# Nanobody swaps against a Pectobacteriaceae acyl carrier protein

Target, an acyl carrier protein from Pectobacteriaceae: MDMHNTNIIDIIHDVTGLKVDNIDAELSVVGVDSVGLLDVIFKIEEDMGIEFSADELSIENFFSVRKICQVVTFAKERNNN

Starting nanobody (VHH), numbered sequentially along the chain: QVQLQESGGGLVQAGGSLRLSCAASGSLLRFRGTGWYRQAPGKEREFVAAIYLLGITDYADSVKGRFTISRDNAKNTVYLQMNSLKPEDTAVYYCAVQERRPGGTIYWGQGTQVTVSS

A model of the two together, with the target as the first chain:
Amino acid sequence: MDMHNTNIIDIIHDVTGLKVDNIDAELSVVGVDSVGLLDVIFKIEEDMGIEFSADELSIENFFSVRKICQVVTFAKERNNN
Amino acid sequence: QVQLQESGGGLVQAGGSLRLSCAASGSLLRFRGTGWYRQAPGKEREFVAAIYLLGITDYADSVKGRFTISRDNAKNTVYLQMNSLKPEDTAVYYCAVQERRPGGTIYWGQGTQVTVSS
């Protein structure tokens, strides 16, 4: 459940009001601005119980839903209890 | 709680340069970003520049092309390189960080004076 594209798409929609239908689309082109993206990151950490590291917090990891899902998966494996 | 300590202010002639530092007592990654603000006597505090969590930067129109913000995460420090300084840049410069949550608390430094003489 934690690794589903639909979870990330739902979070983006809840935070920004934007619906993402192409997981490879650049979120800035979809309309997610810098503030919106920071709010999405906070919501992901809150909902999924993770805290991204400095290496994970780079703009390229948050360009698209696919990239976000990849970095979330990596962060969950690193934070594995 | 985080403590922020600004340094690098001083007196400089118009056209000169200064580099401000903002040293944090803890990791800057806890915050949405770090910003510089300034306040001249009798005026409201105004935004100067910010560097956000993902490294995205933003600048007030009045300083674009002259000021550069940067961050060293290992040193928990944010810098403001100020070039081509003008008398109207004279102000107390404050650094600030905001908690990640929307509407989160803003923590301010105590400020450093920058004076640009003509």

All structures and outcomes here come from computed predictions of the interface, not from measurements of binding.

## Trial 1: I56L/R101E

Swapping Ile56 in CDR2 for leucine and Arg101 in CDR3 for glutamate gives a poorer predicted binder. Ile56 only grazes the target's Ser34 and Ile59, and leucine holds no contact. Arg101 rests on target Phe42, a contact that glutamate loses, as does neighbouring Pro102. Binder Tyr52 also leaves target Leu38. The binder's Arg32 and Leu53 reach Phe42 and its Asn73 reaches target Ala54, apparently without making up the difference. The starting design remains the parent, the best design so far.

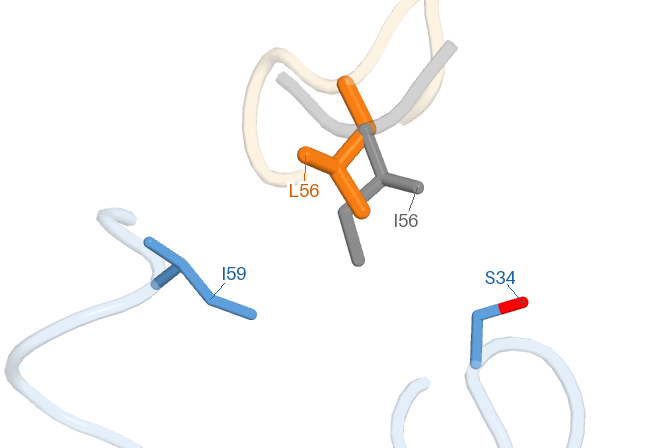
I56L near target Ser34 and Ile59, with the old side chain in gray, the new one in orange and target residues in blue. Dashes in these pictures mark polar contacts in a single prediction; the discussion ignores those that don't recur across predictions.

## Trial 2: L53W/R101F

With aromatic residues at CDR2 position 53 and CDR3 position 101, the nanobody is far less likely to bind, by the model. In the parent, Leu53 sits against the target's Leu38 and Leu57, and Arg101 against Phe42. The variant has no reliable placement on the target. Tryptophan may be too bulky for the space leucine fills, but either swap could be responsible.

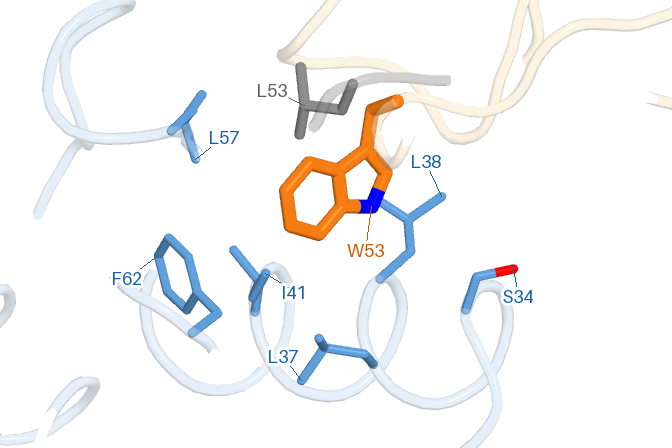
L53W among target Leu37, Leu38, Ile41, Leu57 and Phe62.

## Trial 3: L53Y/L54Y

Both CDR2 leucines become tyrosine, and the modelled interaction gets much weaker. The parent's Leu54 nestles among target Leu37, Ile41, Leu57, Ser58, Ile59 and Phe62, beside Leu53 on Leu38 and Leu57. With the tyrosines, no dependable complex emerges. Rigid rings tipped with hydroxyls plausibly fit this mostly hydrophobic patch poorly.

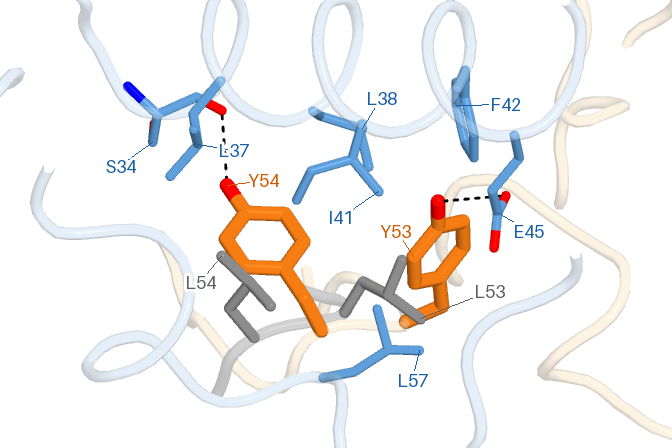
L53Y and L54Y beside target Leu37, Leu38, Ile41, Phe42 and Leu57.

## Trial 4: R32L/L53V

Leucine at CDR1 position 32 with valine at 53 makes a much poorer predicted binder. Arg32 does two jobs in the parent, lying against target Leu38 and forming a salt bridge with Asp39. Leucine cannot supply the charge, and valine has less reach than Leu53. The binding position becomes uncertain, so neither explanation can be checked against new contacts.

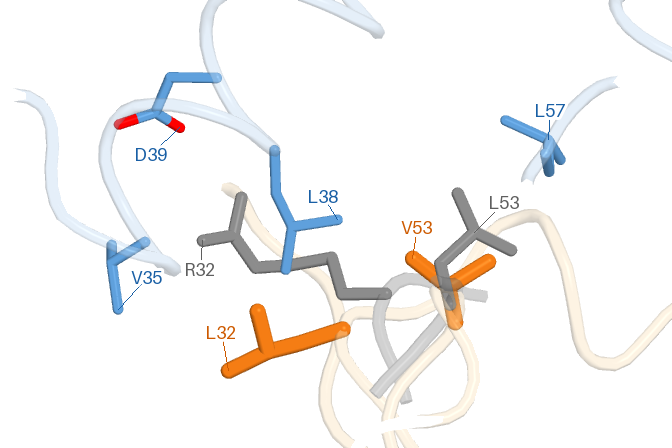
R32L and L53V with target Val35, Leu38, Asp39 and Leu57.

## Trial 5: L53I/R100I

Isoleucine replaces both Leu53 and CDR3's Arg100, leaving the design far less likely to bind, by the model. Arg100 lies on target Phe42 and pairs with Glu45, a salt bridge isoleucine cannot form. At 53 the size is unchanged, but the branch moves closer to the backbone, which may disturb the fit against target Leu38 and Leu57. The model finds no convincing arrangement for the two proteins.

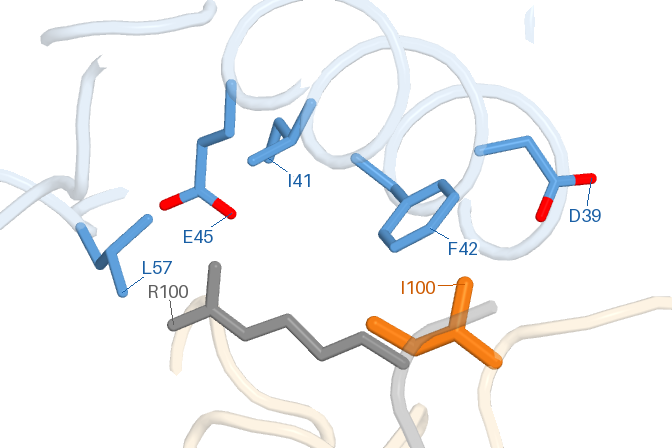
R100I near target Asp39, Ile41, Phe42, Glu45 and Leu57.

## Trial 6: L54I/R101K

The modelled interaction gets weaker with these two conservative swaps. Ile54 keeps target Leu37 and Leu57 and adds Leu38, but gives up Ile41, Ser58, Ile59 and Phe62, suggesting that shape matters here as well as hydrophobicity. Lys101 retains the positive charge but not the contact with target Phe42. Binder Pro102 also leaves that ring, while Arg32 and Leu53 move onto it.

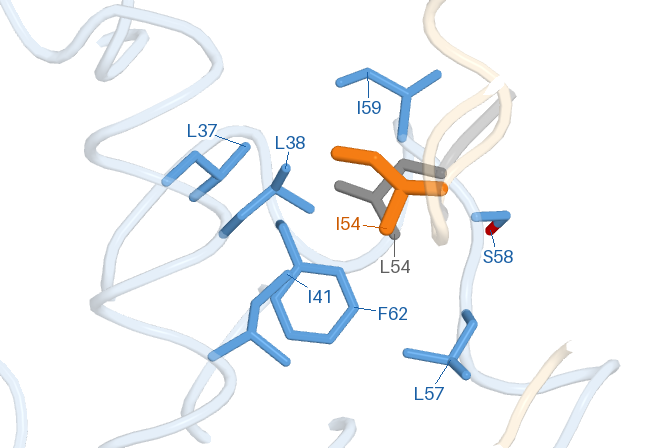
L54I among target Leu37, Leu38, Ile41, Leu57, Ile59 and Phe62.

## Trial 7: R32M/P102R

Methionine at 32 and arginine at CDR3 position 102 yield a poorer predicted binder. Methionine could mimic the arginine stalk that touches target Leu38, but not the charged tip that meets Asp39. Arg102 puts a long, charged side chain where a compact proline meets target Phe42. The variant's docking is too uncertain to show what either new residue does.

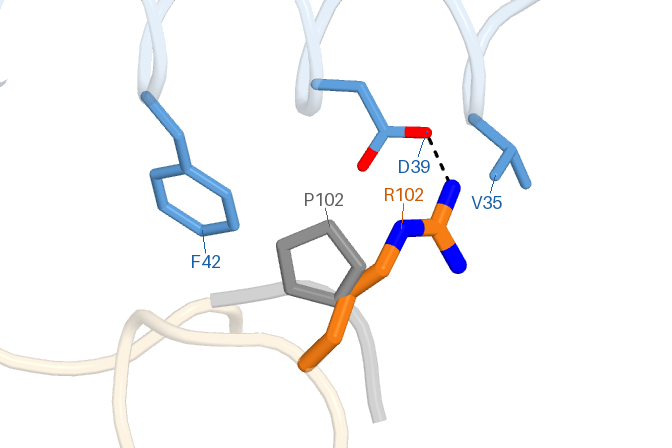
P102R near target Val35, Asp39 and Phe42.

## Trial 8: R100V/R101P

When the adjacent CDR3 arginines become valine and proline, the modelled interaction gets much weaker. Both arginines touch target Phe42 in the parent, and Arg100 also pairs with Glu45. The swaps remove those long, charged side chains, and proline may reshape the loop. No trustworthy binding mode remains.

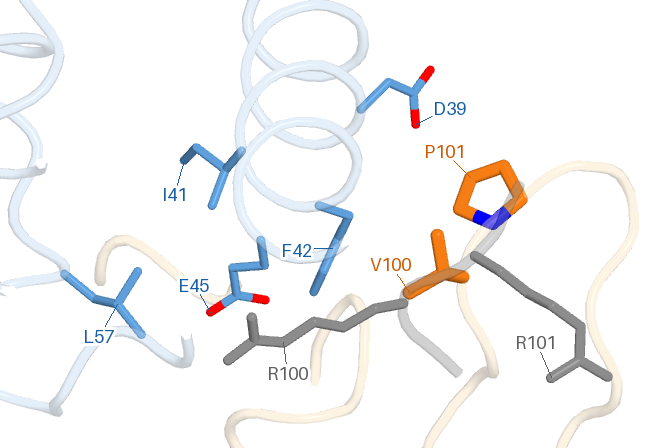
R100V and R101P with target Asp39, Ile41, Phe42 and Glu45.

## Trial 9: R32K/Y52R

A design with lysine at 32 and arginine at CDR2 position 52 is less likely to bind, by the model. Both original residues lean on target Leu38, and Arg32 also bridges to Asp39. Lysine keeps the charge but lacks arginine's broad, flat tip, while Arg52 brings a charge toward a hydrophobic residue. These are only possible causes, since the model cannot place the variant reliably.

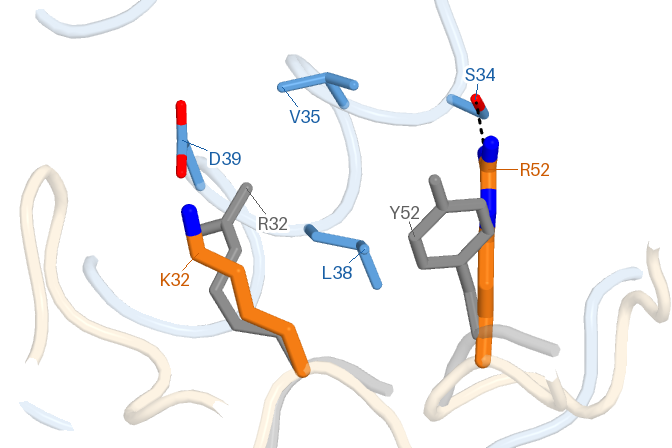
R32K and Y52R near target Ser34, Val35, Leu38 and Asp39.

## Trial 10: R32K/I56F

Pairing Lys32 with phenylalanine at 56 gives a poorer predicted binder. The ring replaces an isoleucine that only brushes target Ser34 and Ile59, and again the complex is poorly defined. Two losses with Lys32 suggest that charge alone does not reproduce Arg32's fit against target Leu38 and Asp39, although each includes a second swap.

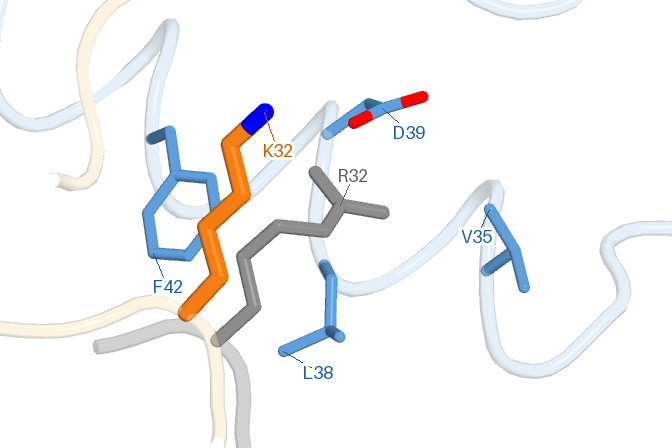
R32K with target Val35, Leu38, Asp39 and Phe42.

## Trial 11: T34E/Y52N

Glutamate at CDR1 position 34 with asparagine at 52 makes a much better predicted binder. Neither Thr34 nor Glu34 holds a contact with the target, and Asn52 touches target Leu38 as Tyr52 does. Elsewhere, binder Leu54 gains Leu38 and framework Asn73 gains target Ala54. The smaller residue at 52 may let CDR2 seat better, or Glu34 may act indirectly, but the contacts do not fully explain so large a gain. Both swaps are carried forward in the new parent.

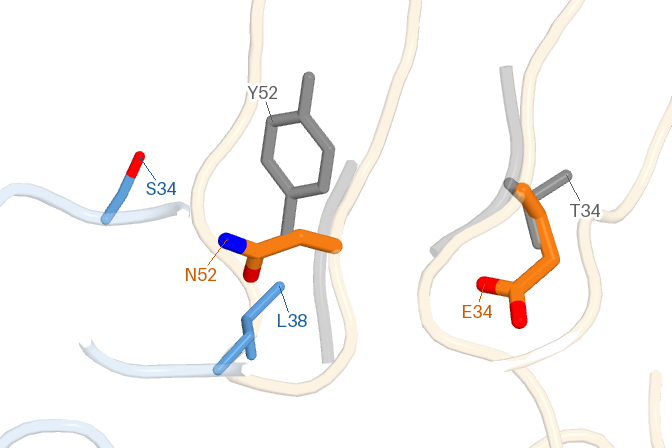
T34E and Y52N with target Ser34 and Leu38.

## Trial 12: L54M/I56V

The modelled interaction gets much weaker with methionine at 54 and valine at 56. Met54 keeps target Ile41, Leu57, Ser58 and Phe62 and picks up Ile59, but loses Leu37 and Leu38. An unbranched chain may not span the patch as leucine's fork does. Val56 loses the faint contact with target Ser34 and Ile59, and binder Asn73 comes off Ala54.

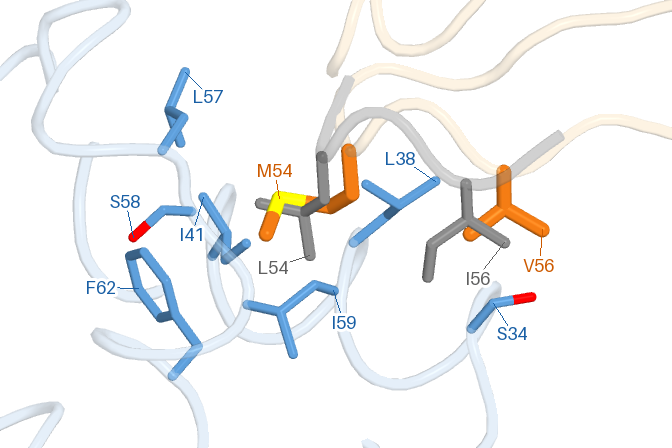
L54M and I56V near target Ser34, Leu38, Ile41, Leu57, Ile59 and Phe62.

## Trial 13: L29T/R32A

Shortening CDR1's Leu29 to threonine and Arg32 to alanine leaves the nanobody far less likely to bind, by the model. Thr29 still touches target Ala54, though with less hydrophobic surface. Ala32 keeps the contact that Arg32 has with Phe42 in this parent, but the salt bridge to Asp39 disappears. That is the clearest change and a likely contributor.

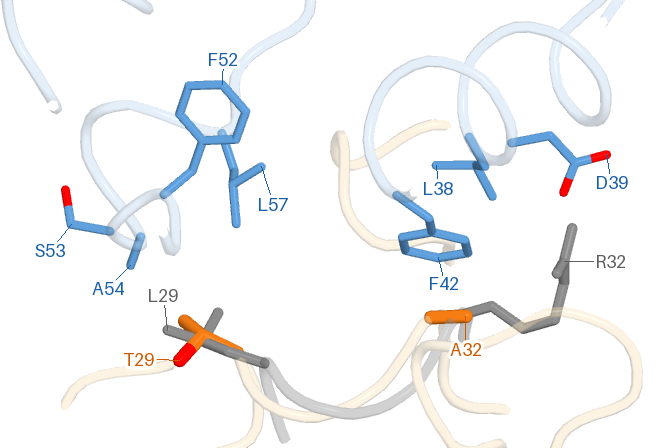
L29T and R32A with target Leu38, Asp39, Phe42, Ala54 and Leu57.

## Trial 14: F31Y/P102G

With tyrosine at CDR1 position 31 and glycine at 102, the modelled interaction gets stronger. Phe31 has no lasting target contact, and Tyr31 only skims Phe42. Position 102 has none either as proline in this parent or as glycine. The notable gain is at binder Arg30, which now forms a salt bridge with target Glu45 and lies against Glu51. Either swap might shift the loops enough to allow this, and both are kept in the new parent.

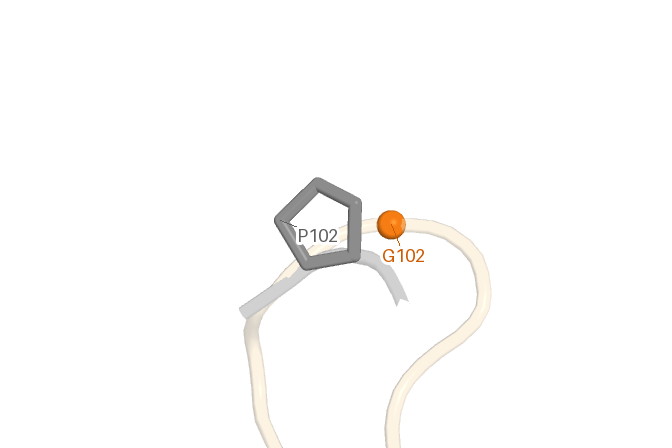
P102G, with no target residue close enough to be drawn.

## Trial 15: L29T/R32A

On the updated parent, this pair again gives a poorer predicted binder, though the drop is smaller than in trial 13. Thr29 keeps Leu29's contacts with target Ala54 and Leu57. Ala32 still meets Phe42 but loses Leu38 and the salt bridge to Asp39. The repeated loss is consistent with a need for arginine's reach and charge, without ruling out a cost from Thr29.

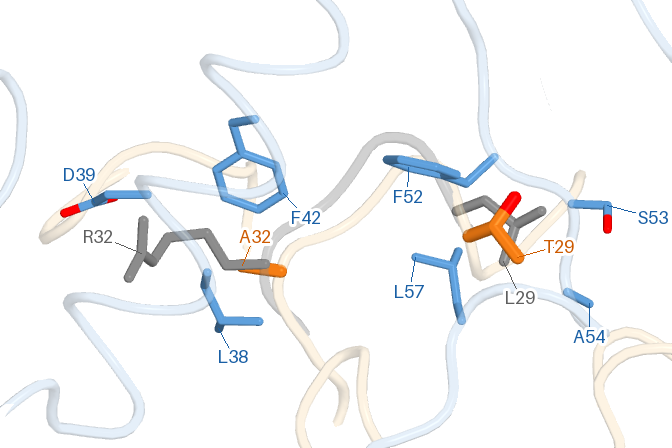
L29T and R32A beside target Leu38, Asp39, Phe42, Ala54 and Leu57.

## Trial 16: R30P/R100K

Proline at CDR1 position 30 and lysine at 100 make the design far less likely to bind, by the model. In the parent, Arg30 forms salt bridges with target Glu45 and Glu51, whereas Pro30 has no stable contact. Lys100 preserves both the Phe42 contact and the Glu45 salt bridge. The contacts therefore point toward position 30, where proline may also distort the loop, though the swaps are not tested separately.

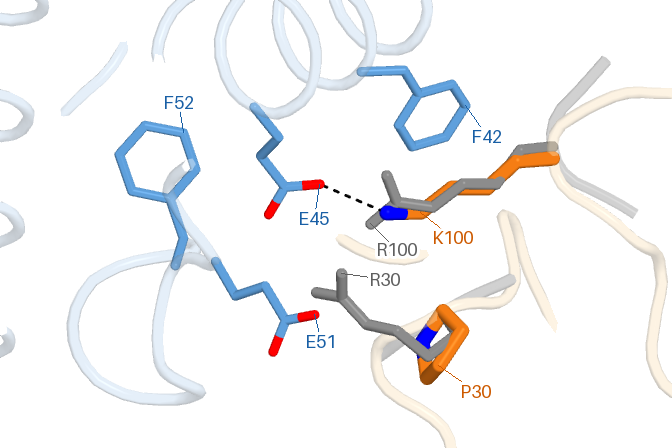
R30P and R100K with target Phe42, Glu45, Glu51 and Phe52.

## Trial 17: L29D/N52S

Aspartate at 29 plus serine at 52 produces a much poorer predicted binder. Asp29 only grazes target Ala54 and Leu57, a nonpolar surface that offers its charge no partner. Ser52 is shorter than asparagine and scarcely reaches Leu38. Binder Arg30 also loses its salt bridge with Glu45, so the disruption seems to spread along CDR1. The parent stays unchanged.

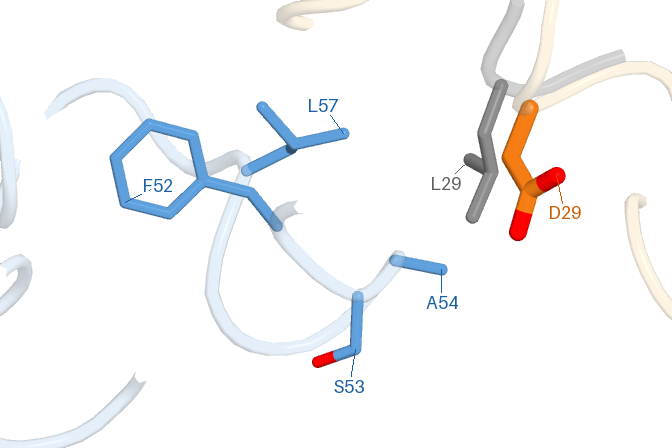
L29D near target Phe52, Ser53, Ala54 and Leu57.

## Final design

The best design comes from trial 14 and carries F31Y/T34E/Y52N/P102G. It is a much better predicted binder than the start, with moderate confidence in the modelled interface.

Final sequence: QVQLQESGGGLVQAGGSLRLSCAASGSLLRYRGEGWYRQAPGKEREFVAAINLLGITDYADSVKGRFTISRDNAKNTVYLQMNSLKPEDTAVYYCAVQERRGGGTIYWGQGTQVTVSS

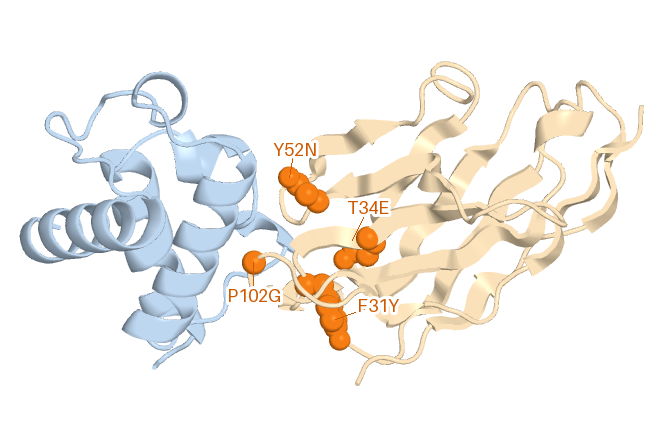
The whole final complex, with the target in pale blue, the binder in pale orange and side chains that differ from the start as orange spheres.

## What the target wants from a binder

The predictions favor leucines on the target's hydrophobic patch. Binder Leu54 meets Leu37, Leu38, Ile41, Leu57, Ser58 and Phe62, while Leu53 covers Leu38, Phe42 and Leu57. Leu29 adds nonpolar contact with target Ala54 and Leu57, and framework Asn73 also touches Ala54. At 52, the favored design has a modest-sized asparagine against target Leu38.

They also favor long, positive side chains facing the nearby acidic residues. Binder Arg32 pairs with Asp39, Arg30 with Glu45 and Glu51, and Arg100 with Glu45. Arg32 and Arg100 lie against target Phe42 as well. Binder Tyr31, Glu34 and Gly102 make little or no contact, so any benefit from them is probably indirect.

On these predictions, avoid aromatic or beta-branched residues at 53 and 54, methionine at 54, polar or acidic residues at 29, and replacing the salt-bridging arginines, even with lysine. Every trial combines two swaps, so these preferences are inferred from patterns and are not isolated effects.